# Mutations in a nanobody against a ferritin-like diiron domain protein

Target, a ferritin-like diiron domain-containing protein from Cyanobacteriota: MTATGSERAMSNLEYDLLTALHHKAEAVKAYETYINDAQSMDSQPCVELFQKLREQDKQQAQEIRQHLQEVMQKGKM

Starting nanobody (VHH): QVQLQESGGGLVQPGGSLRLSCAASGSLSSNTIMGWYRQAPGKQRELVAAIETGMRTQYADSVKGRFTISRDNAKNTVYLQMNSLKPEDTAVYYCTAIDWDTIDPYWGQGTQVTVSS

Backbone model:
């Protein structure tokens, strides 16, 4: 897909990366609620689990952001 | 704390137009991506359009050429002009923002758009 198809393919890639970024950002926010819920139940193991999962999704979101930025900068070629 | 408030939804006939607005209150950073998702009954929520502070835009293939996203950075407001509306555009439209630097997401409550004769 290198002519008209490449513009659509590049747009689809940008769309996919932005959607993935949004999903990770939402997960990070949701884990904040889950941590609070685990604290309310005095479950330190679940607190630690959700803190770990939140950090992993945060790092993945940062990686997605970097790739999206690069694709956006090159998407007009 | 950022809050997003949508307006402009409603009922319109096929071929008609609507303009959605979304105003952000609170402290958005200067580096945000604002946009619109929609969710029709029985379907997954889908990204419709997005616009960054630098005005670069992205659109779902299904709306290209018919929808136009724009923003007023001074007012922290994003707009979605929807032309040539079709029944398949019927959905709840949600305003969204992502702070690019912190990757913090924000959502509005949604506004209903219904396209039917």
């Amino acid at each position: 897909m290198t002519a008209t198809g490449s513009e659509r393919a590049m747009s689809n890639l940008e769309y996919d990366l932005l959607t993935a970024l949004h999903h990770k950002a939402e997960a990070v926010k949701a884990y904040e609620t889950y941590i609070n819920d685990a604290q309310s139940m005095d479950s330190q193991p679940c607190v630690e689990l959700f803190q770990k999962l939140r950090e992993q999704d945060k790092q993945q979101a940062q990686e997605i952001r970097q790739h999206l930025q690069e694709v956006m900068q090159k998407g007009k070629m | 704390q950022v809050q997003l408030q949508e307006s402009g939804g409603g009922l319109v006939q096929p071929g008609g137009s609507l303009r959605l607005s979304c105003a952000a209150s609170g402290s958005l950073s200067s580096n945000t991506i604002m946009g619109w998702y929609r969710q029709a009954p029985g379907k997954q929520r889908e990204l419709v359009a997005a616009i960054e502070t630098g005005m670069r835009t992205q659109y779902a293939d299904s709306v290209k050429g018919r929808f136009t996203i724009s923003r007023d950075n001074a007012k922290n407001t994003v707009y979605l002009q929807m032309n040539s509306l079709k029944p398949e555009d019927t959905a709840v439209y949600y305003c969204t923002a992502i702070d690019w630097d912190t990757i913090d997401p924000y959502w509005g409550q949604g506004t209903q758009v219904t396209v039917s004769s």

The site is a helical surface where target Tyr15, Leu18, Leu21, His22 and Met72 lie among the charged Glu14, Glu26 and Arg65. The starting nanobody meets it mainly with CDR2, CDR3 and framework residues. Numbering is sequential along each chain and follows no antibody scheme.

All structures and binding outcomes here are predictions, with no experimental measurements behind them. Each design is made from and compared with the best one so far, called the reference.

## I103N

When I103N is introduced into the starting design, predicted binding is greatly weakened. In CDR3, Ile103 rests against target Leu21, Ala61, Gln62 and Arg65. With asparagine, the nanobody cannot be placed reliably. A polar amide is probably a poor partner for the hydrocarbon parts of those residues.

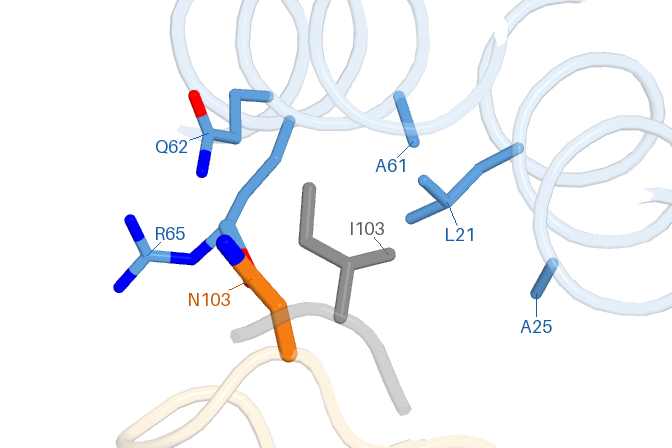
I103N beside target Leu21, Ala61, Gln62 and Arg65, with the old side chain gray, the new one orange and target residues blue. The close-ups each come from a single predicted structure, whose polar contacts are dashed; only those that persist from model to model count as bonds in the text.

## I33S

I33S seems to diminish predicted affinity sharply. Ile33, in CDR1, only grazes target Leu18, yet serine leaves the binding mode uncertain. So slight a contact does not explain the size of the loss, though isoleucine may also support the neighboring loops.

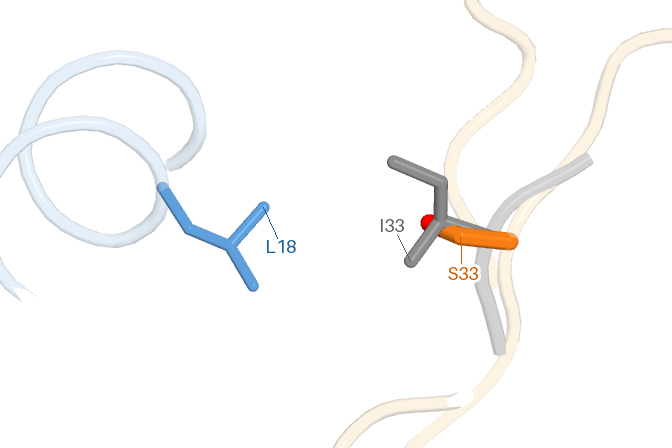
I33S near target Leu18, with the variant laid onto the reference pose.

## P105V

The binder bearing P105V is predicted to engage the target less tightly than the reference does. Pro105 of CDR3 lies against target Ala25, Glu26 and Lys29, while the valine design yields no dependable complex. Valine is also nonpolar, so its branching next to the backbone may be the difficulty.

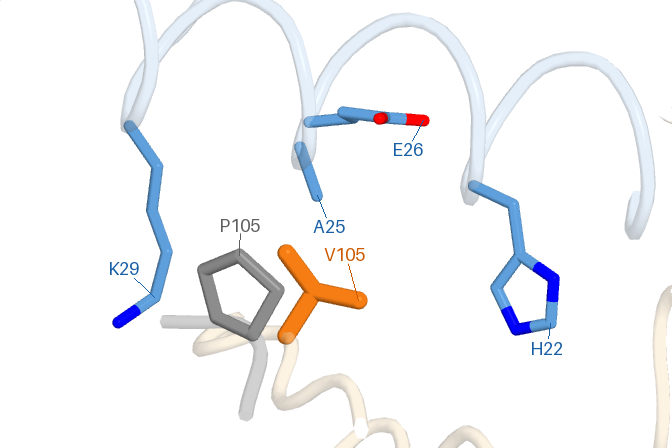
P105V beside target His22, Ala25, Glu26 and Lys29.

## I103W

I103W appears to impair modelled binding. Isoleucine's fit against target Leu21, Ala61, Gln62 and Arg65 gives way to an uncertain arrangement. Tryptophan offers ample hydrophobic surface, but its rigid rings may be too bulky here.

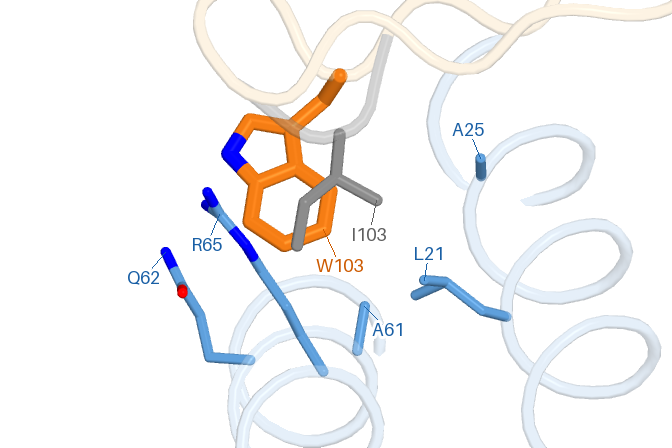
I103W among target Leu21, Ala61, Gln62 and Arg65.

## A50L

With A50L, computed binding deteriorates versus the reference. Binder Ala50, in CDR2, just reaches target Leu18, and no trustworthy pose emerges with leucine. There may be too little room for the larger side chain.

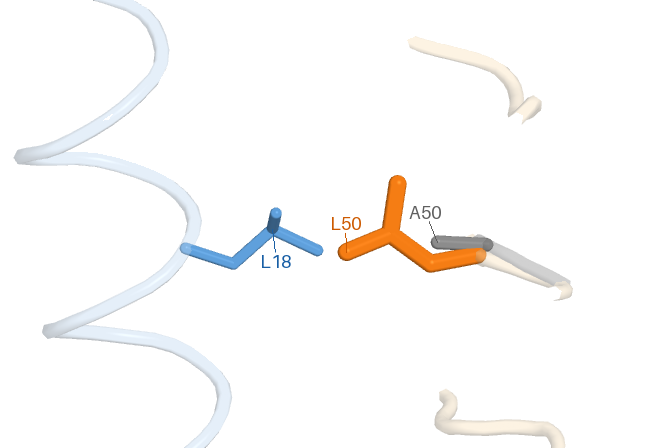
A50L near target Leu18, with the variant superposed on the reference pose.

## W100L

When W100L is introduced, predicted binding is improved. Trp100 of CDR3 leans on target Arg65, Leu68 and Gln69. Leucine keeps the backbone hydrogen bond to Arg65 but meets target Met72 instead, as binder Ile33 now does too. This nonpolar cluster may outweigh an accompanying drawback, the approach of binder Glu52 to the like-charged target Glu14. W100L is carried forward.

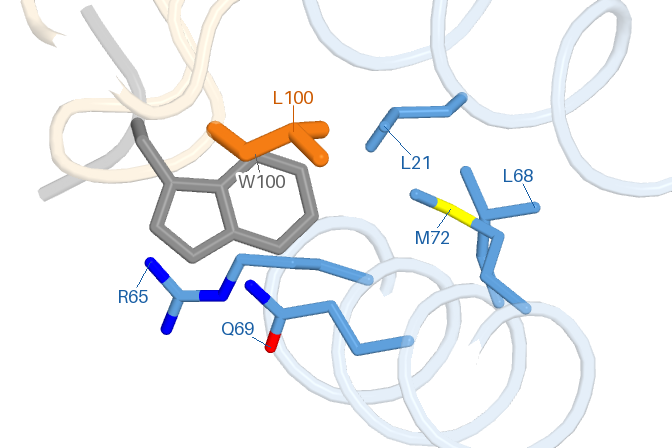
W100L with target Arg65, Leu68, Gln69 and Met72.

## I98L

I98L seems to enhance predicted affinity, and this design becomes the reference. Either residue at this CDR3 position touches target Leu21 and His22. Nearby, binder Thr96 gains contact with target His22, and binder Ile103 with target Ala25. Moving the side-chain branch outward may let the loop settle closer to the helix.

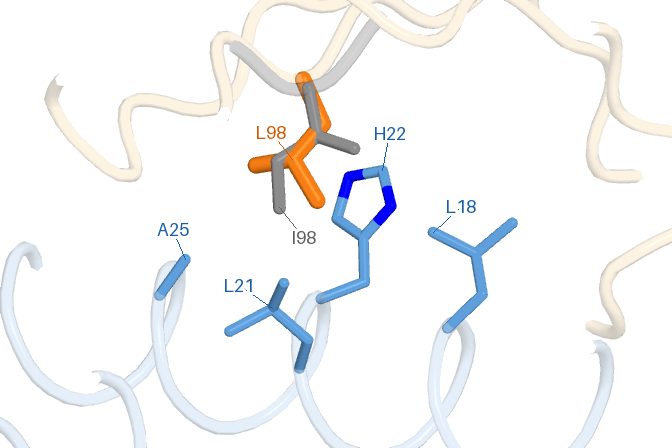
I98L beside target Leu18, Leu21, His22 and Ala25.

## P105L

The binder bearing P105L is expected to engage the target about as tightly as the reference does. Leucine exchanges proline's contacts with target Ala25, Glu26 and Lys29 for one with His22, which binder Thr96 stops touching. The trade appears even, and the reference keeps proline.

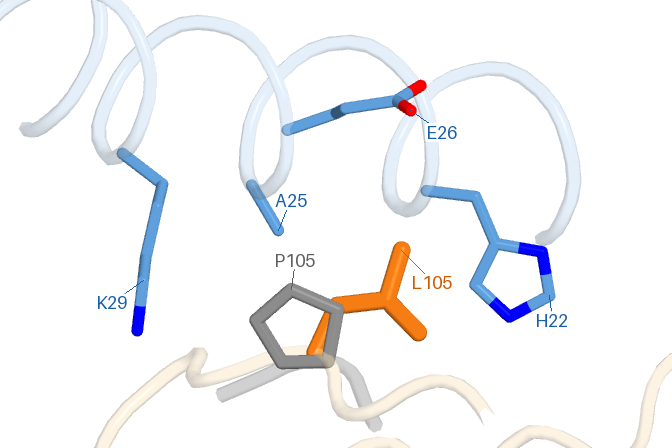
P105L near target His22, Ala25, Glu26 and Lys29.

## E52N and P105L

Together, E52N and P105L appear to improve predicted binding. In CDR2, Asn52 retains little of glutamate's contact with target Met72 but removes the negative charge near target Glu14. Binder Arg56, whose charge complements Glu14, now lies snugly against it. Leu105 meets target His22 and Glu26, while binder Thr96 and Ile103 lose their respective contacts with target His22 and Ala25.

P105L alone makes little difference, so relief of charge repulsion is a plausible cause, although E52N is not tested separately. Both mutations are carried forward.

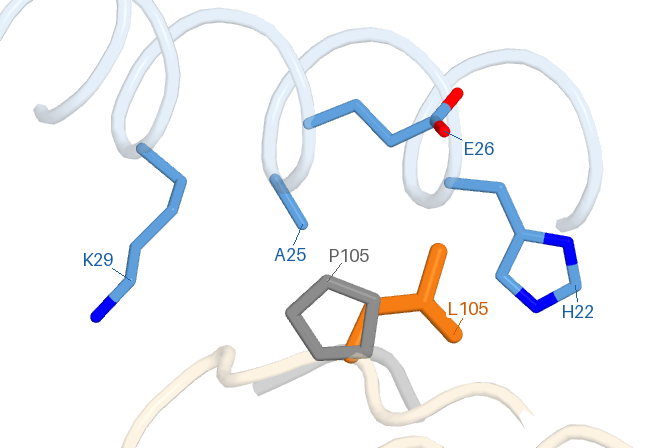
P105L in the double mutant, with target His22, Ala25, Glu26 and Lys29.

## L105S

With L105S, modelled binding falls below that of the reference. Serine forms a hydrogen bond to target Glu26 and a backbone hydrogen bond to target Lys29, but gives up leucine's packing against His22 and Glu26. These bonds must compete with water and probably do not repay the lost surface.

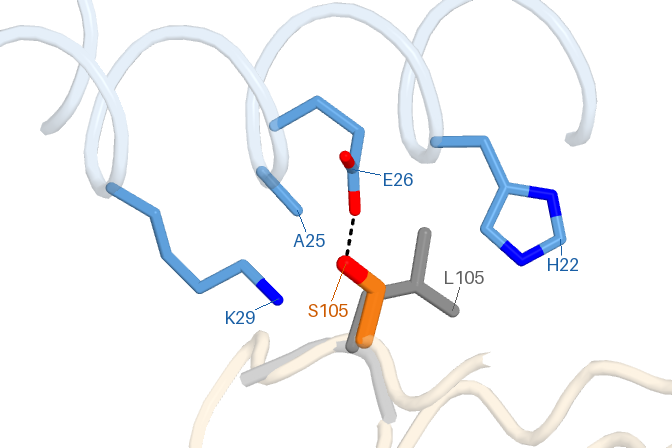
L105S beside target His22, Glu26 and Lys29.

## D101E

When D101E is introduced, predicted binding is essentially unchanged, and the reference stays. Both residues at this CDR3 position hydrogen-bond to target Arg65 through their backbone, which may explain why a longer acidic side chain matters little.

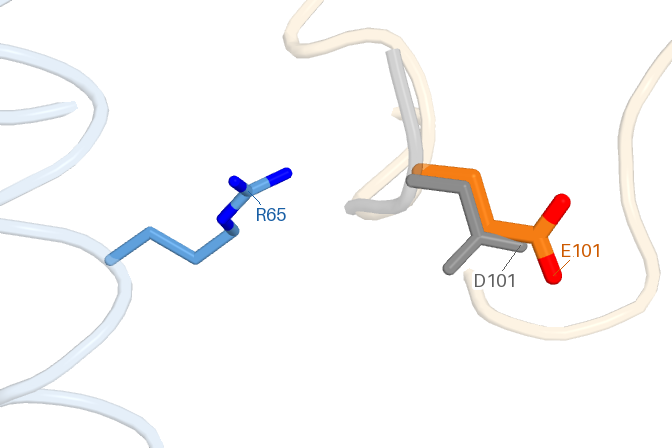
D101E next to target Arg65.

## I103M

I103M seems to diminish computed affinity greatly. Methionine still reaches target Leu21 and Ala61, but not Gln62 or Arg65. Binder Leu105 gains contact with target Ala25, yet three other links disappear: binder Asp101's backbone bond to target Arg65, binder Asp61's salt bridge with target Arg8, and binder Trp107's contact with target Glu26. A flexible, unbranched chain may brace CDR3 less well than isoleucine.

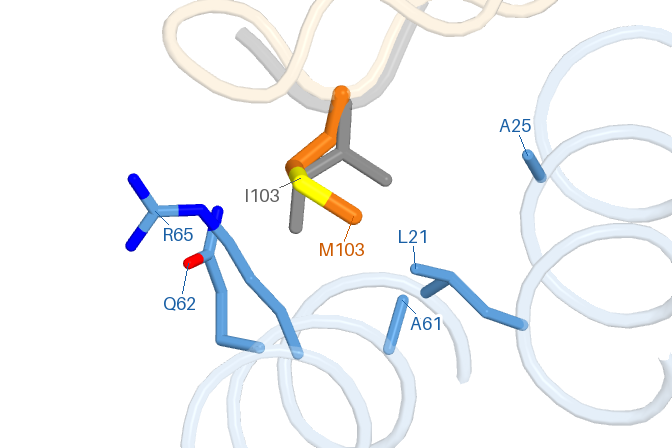
I103M among target Leu21, Ala61, Gln62 and Arg65.

## R56Y and L98M

The binder bearing R56Y and L98M is predicted to engage the target far less tightly than the reference does. Tyr56 stays against target Glu14 and Met72, but a hydrogen bond replaces the salt bridge to Glu14, and binder Gln58 loses its own bond to that residue. Met98 keeps leucine's partners, target Leu21 and His22. The lost charge pairing is a plausible cause, but neither mutation is isolated.

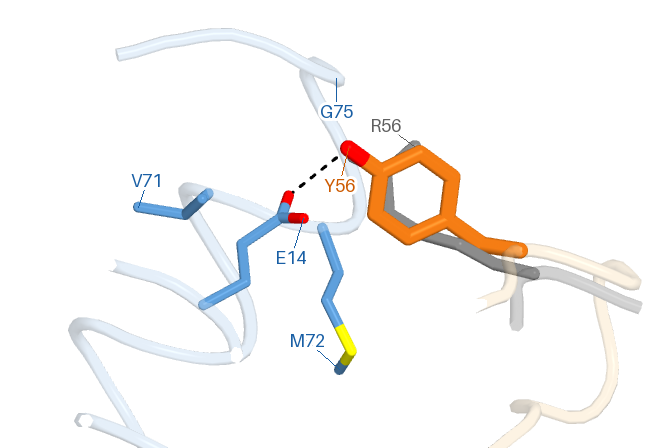
R56Y with target Glu14, Val71 and Met72.

## Q58D and I103V

Q58D combined with I103V appears to impair predicted binding. Gln58 of CDR2 hydrogen-bonds to target Glu14, whereas aspartate places a like charge beside it. Val103 keeps only Leu21 of isoleucine's target partners, and binder Asp101 loses its bond to target Arg65, although framework Leu47 gains contact with target His22. Either mutation could contribute to the decline.

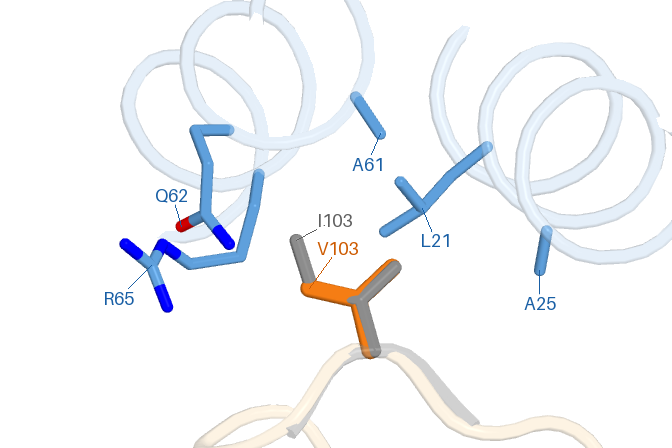
I103V in the design with Q58D, beside target Leu21, Ala61, Gln62 and Arg65.

## Q58K

With Q58K, predicted binding deteriorates steeply. Lysine could in principle pair with target Glu14, but instead touches target Met10 and Tyr15 and hydrogen-bonds to Asn12. The nanobody shifts, bringing CDR2 against target Arg8 and Met10. Binder Arg56 loses its packing against target Glu14 and Met72, and binder Leu47 leaves target Leu18. The new contacts apparently cannot replace the old.

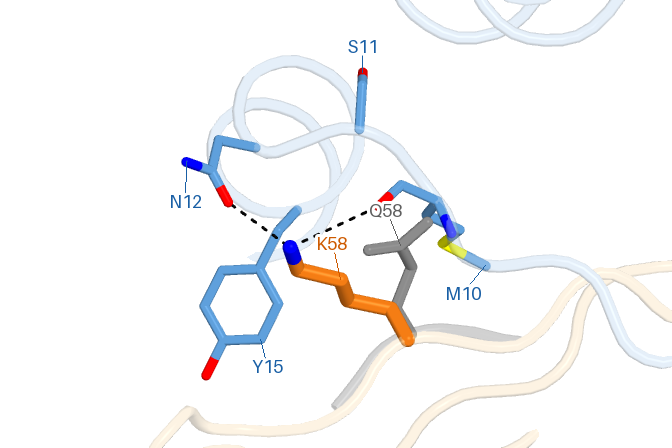
Q58K near target Met10, Ser11, Asn12 and Tyr15, with the old binder laid onto the new pose.

## R56G and I103V

When R56G and I103V are introduced together, modelled binding is much weaker, and no reliable placement is found. Glycine removes the side chain that pairs with target Glu14 and covers Met72, while valine shortens the one lying between target Leu21 and Arg65. Their separate shares of the loss are unclear.

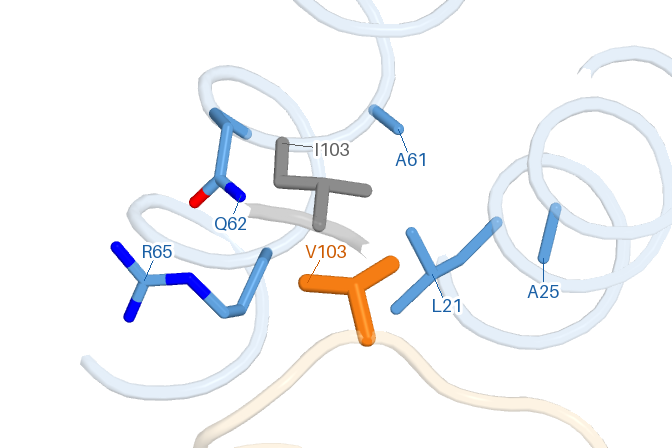
I103V in the design with R56G, beside target Leu21, Ala61, Gln62 and Arg65.

## I103V

I103V alone seems to diminish predicted affinity severely. Just one carbon smaller than isoleucine, valine merely brushes target Leu21, Ala25, Ala61 and Gln62. Binder Asp101 loses its backbone bond to target Arg65, and binder Arg56 its packing against target Glu14. This suggests that underfilling the spot loosens the wider interface. The contacts do not clearly explain why the loss is milder alongside Q58D.

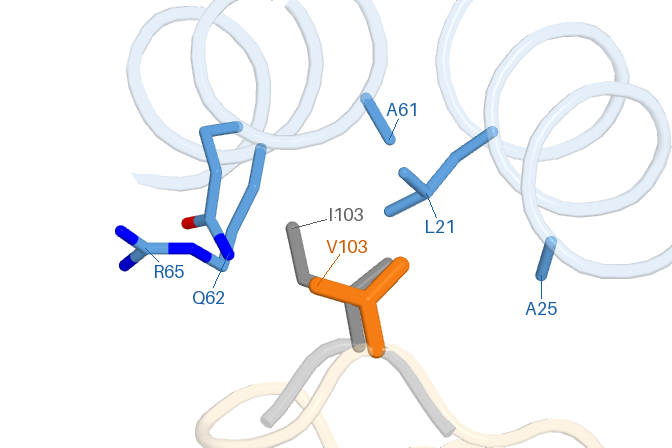
I103V among target Leu21, Ala25, Ala61, Gln62 and Arg65.

## The overall best design

The best design carries E52N, I98L, W100L and P105L. Its predicted binding is far better than that of the start, and its interface is modelled with moderate confidence.

Final sequence: QVQLQESGGGLVQPGGSLRLSCAASGSLSSNTIMGWYRQAPGKQRELVAAINTGMRTQYADSVKGRFTISRDNAKNTVYLQMNSLKPEDTAVYYCTALDLDTIDLYWGQGTQVTVSS

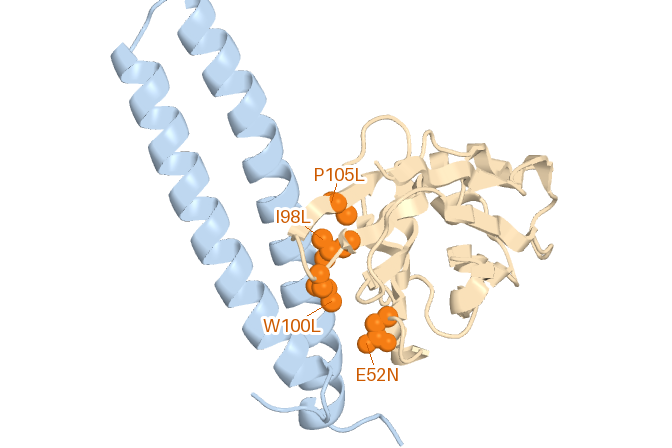
The final complex, with the target pale blue, the binder pale orange and side chains that differ from the start as orange spheres.

## What this target wants from a binder

The predictions favor closely fitted aliphatic side chains in CDR3. Binder position 103 wants isoleucine against target Leu21, Ala61, Gln62 and Arg65, since the polar, bulkier, unbranched and shorter replacements all fare worse. Leucine is preferred to isoleucine at 98 and to tryptophan at 100. Position 105 accepts leucine or proline, with valine and serine disfavored. The backbone at 100 and 101 holds target Arg65, and either acidic residue serves at 101.

Around target Glu14, the favored CDR2 combination is Arg56 for a salt bridge, Gln58 for a hydrogen bond and an uncharged Asn52. Negative charge at 52 or 58 looks undesirable, though that evidence comes from paired mutations. Lysine at 58 is also best avoided, as it shifts the modelled pose.

Near target Leu18, the predictions favor keeping binder Ile33 and the small Ala50. Framework Tyr37, Leu47 and Trp107 cover target His22, Tyr15 and Glu26, respectively, while framework Arg45 and Asp61 form salt bridges with target Glu26 and Arg8. These framework positions are not varied, so their tolerance for change is unknown.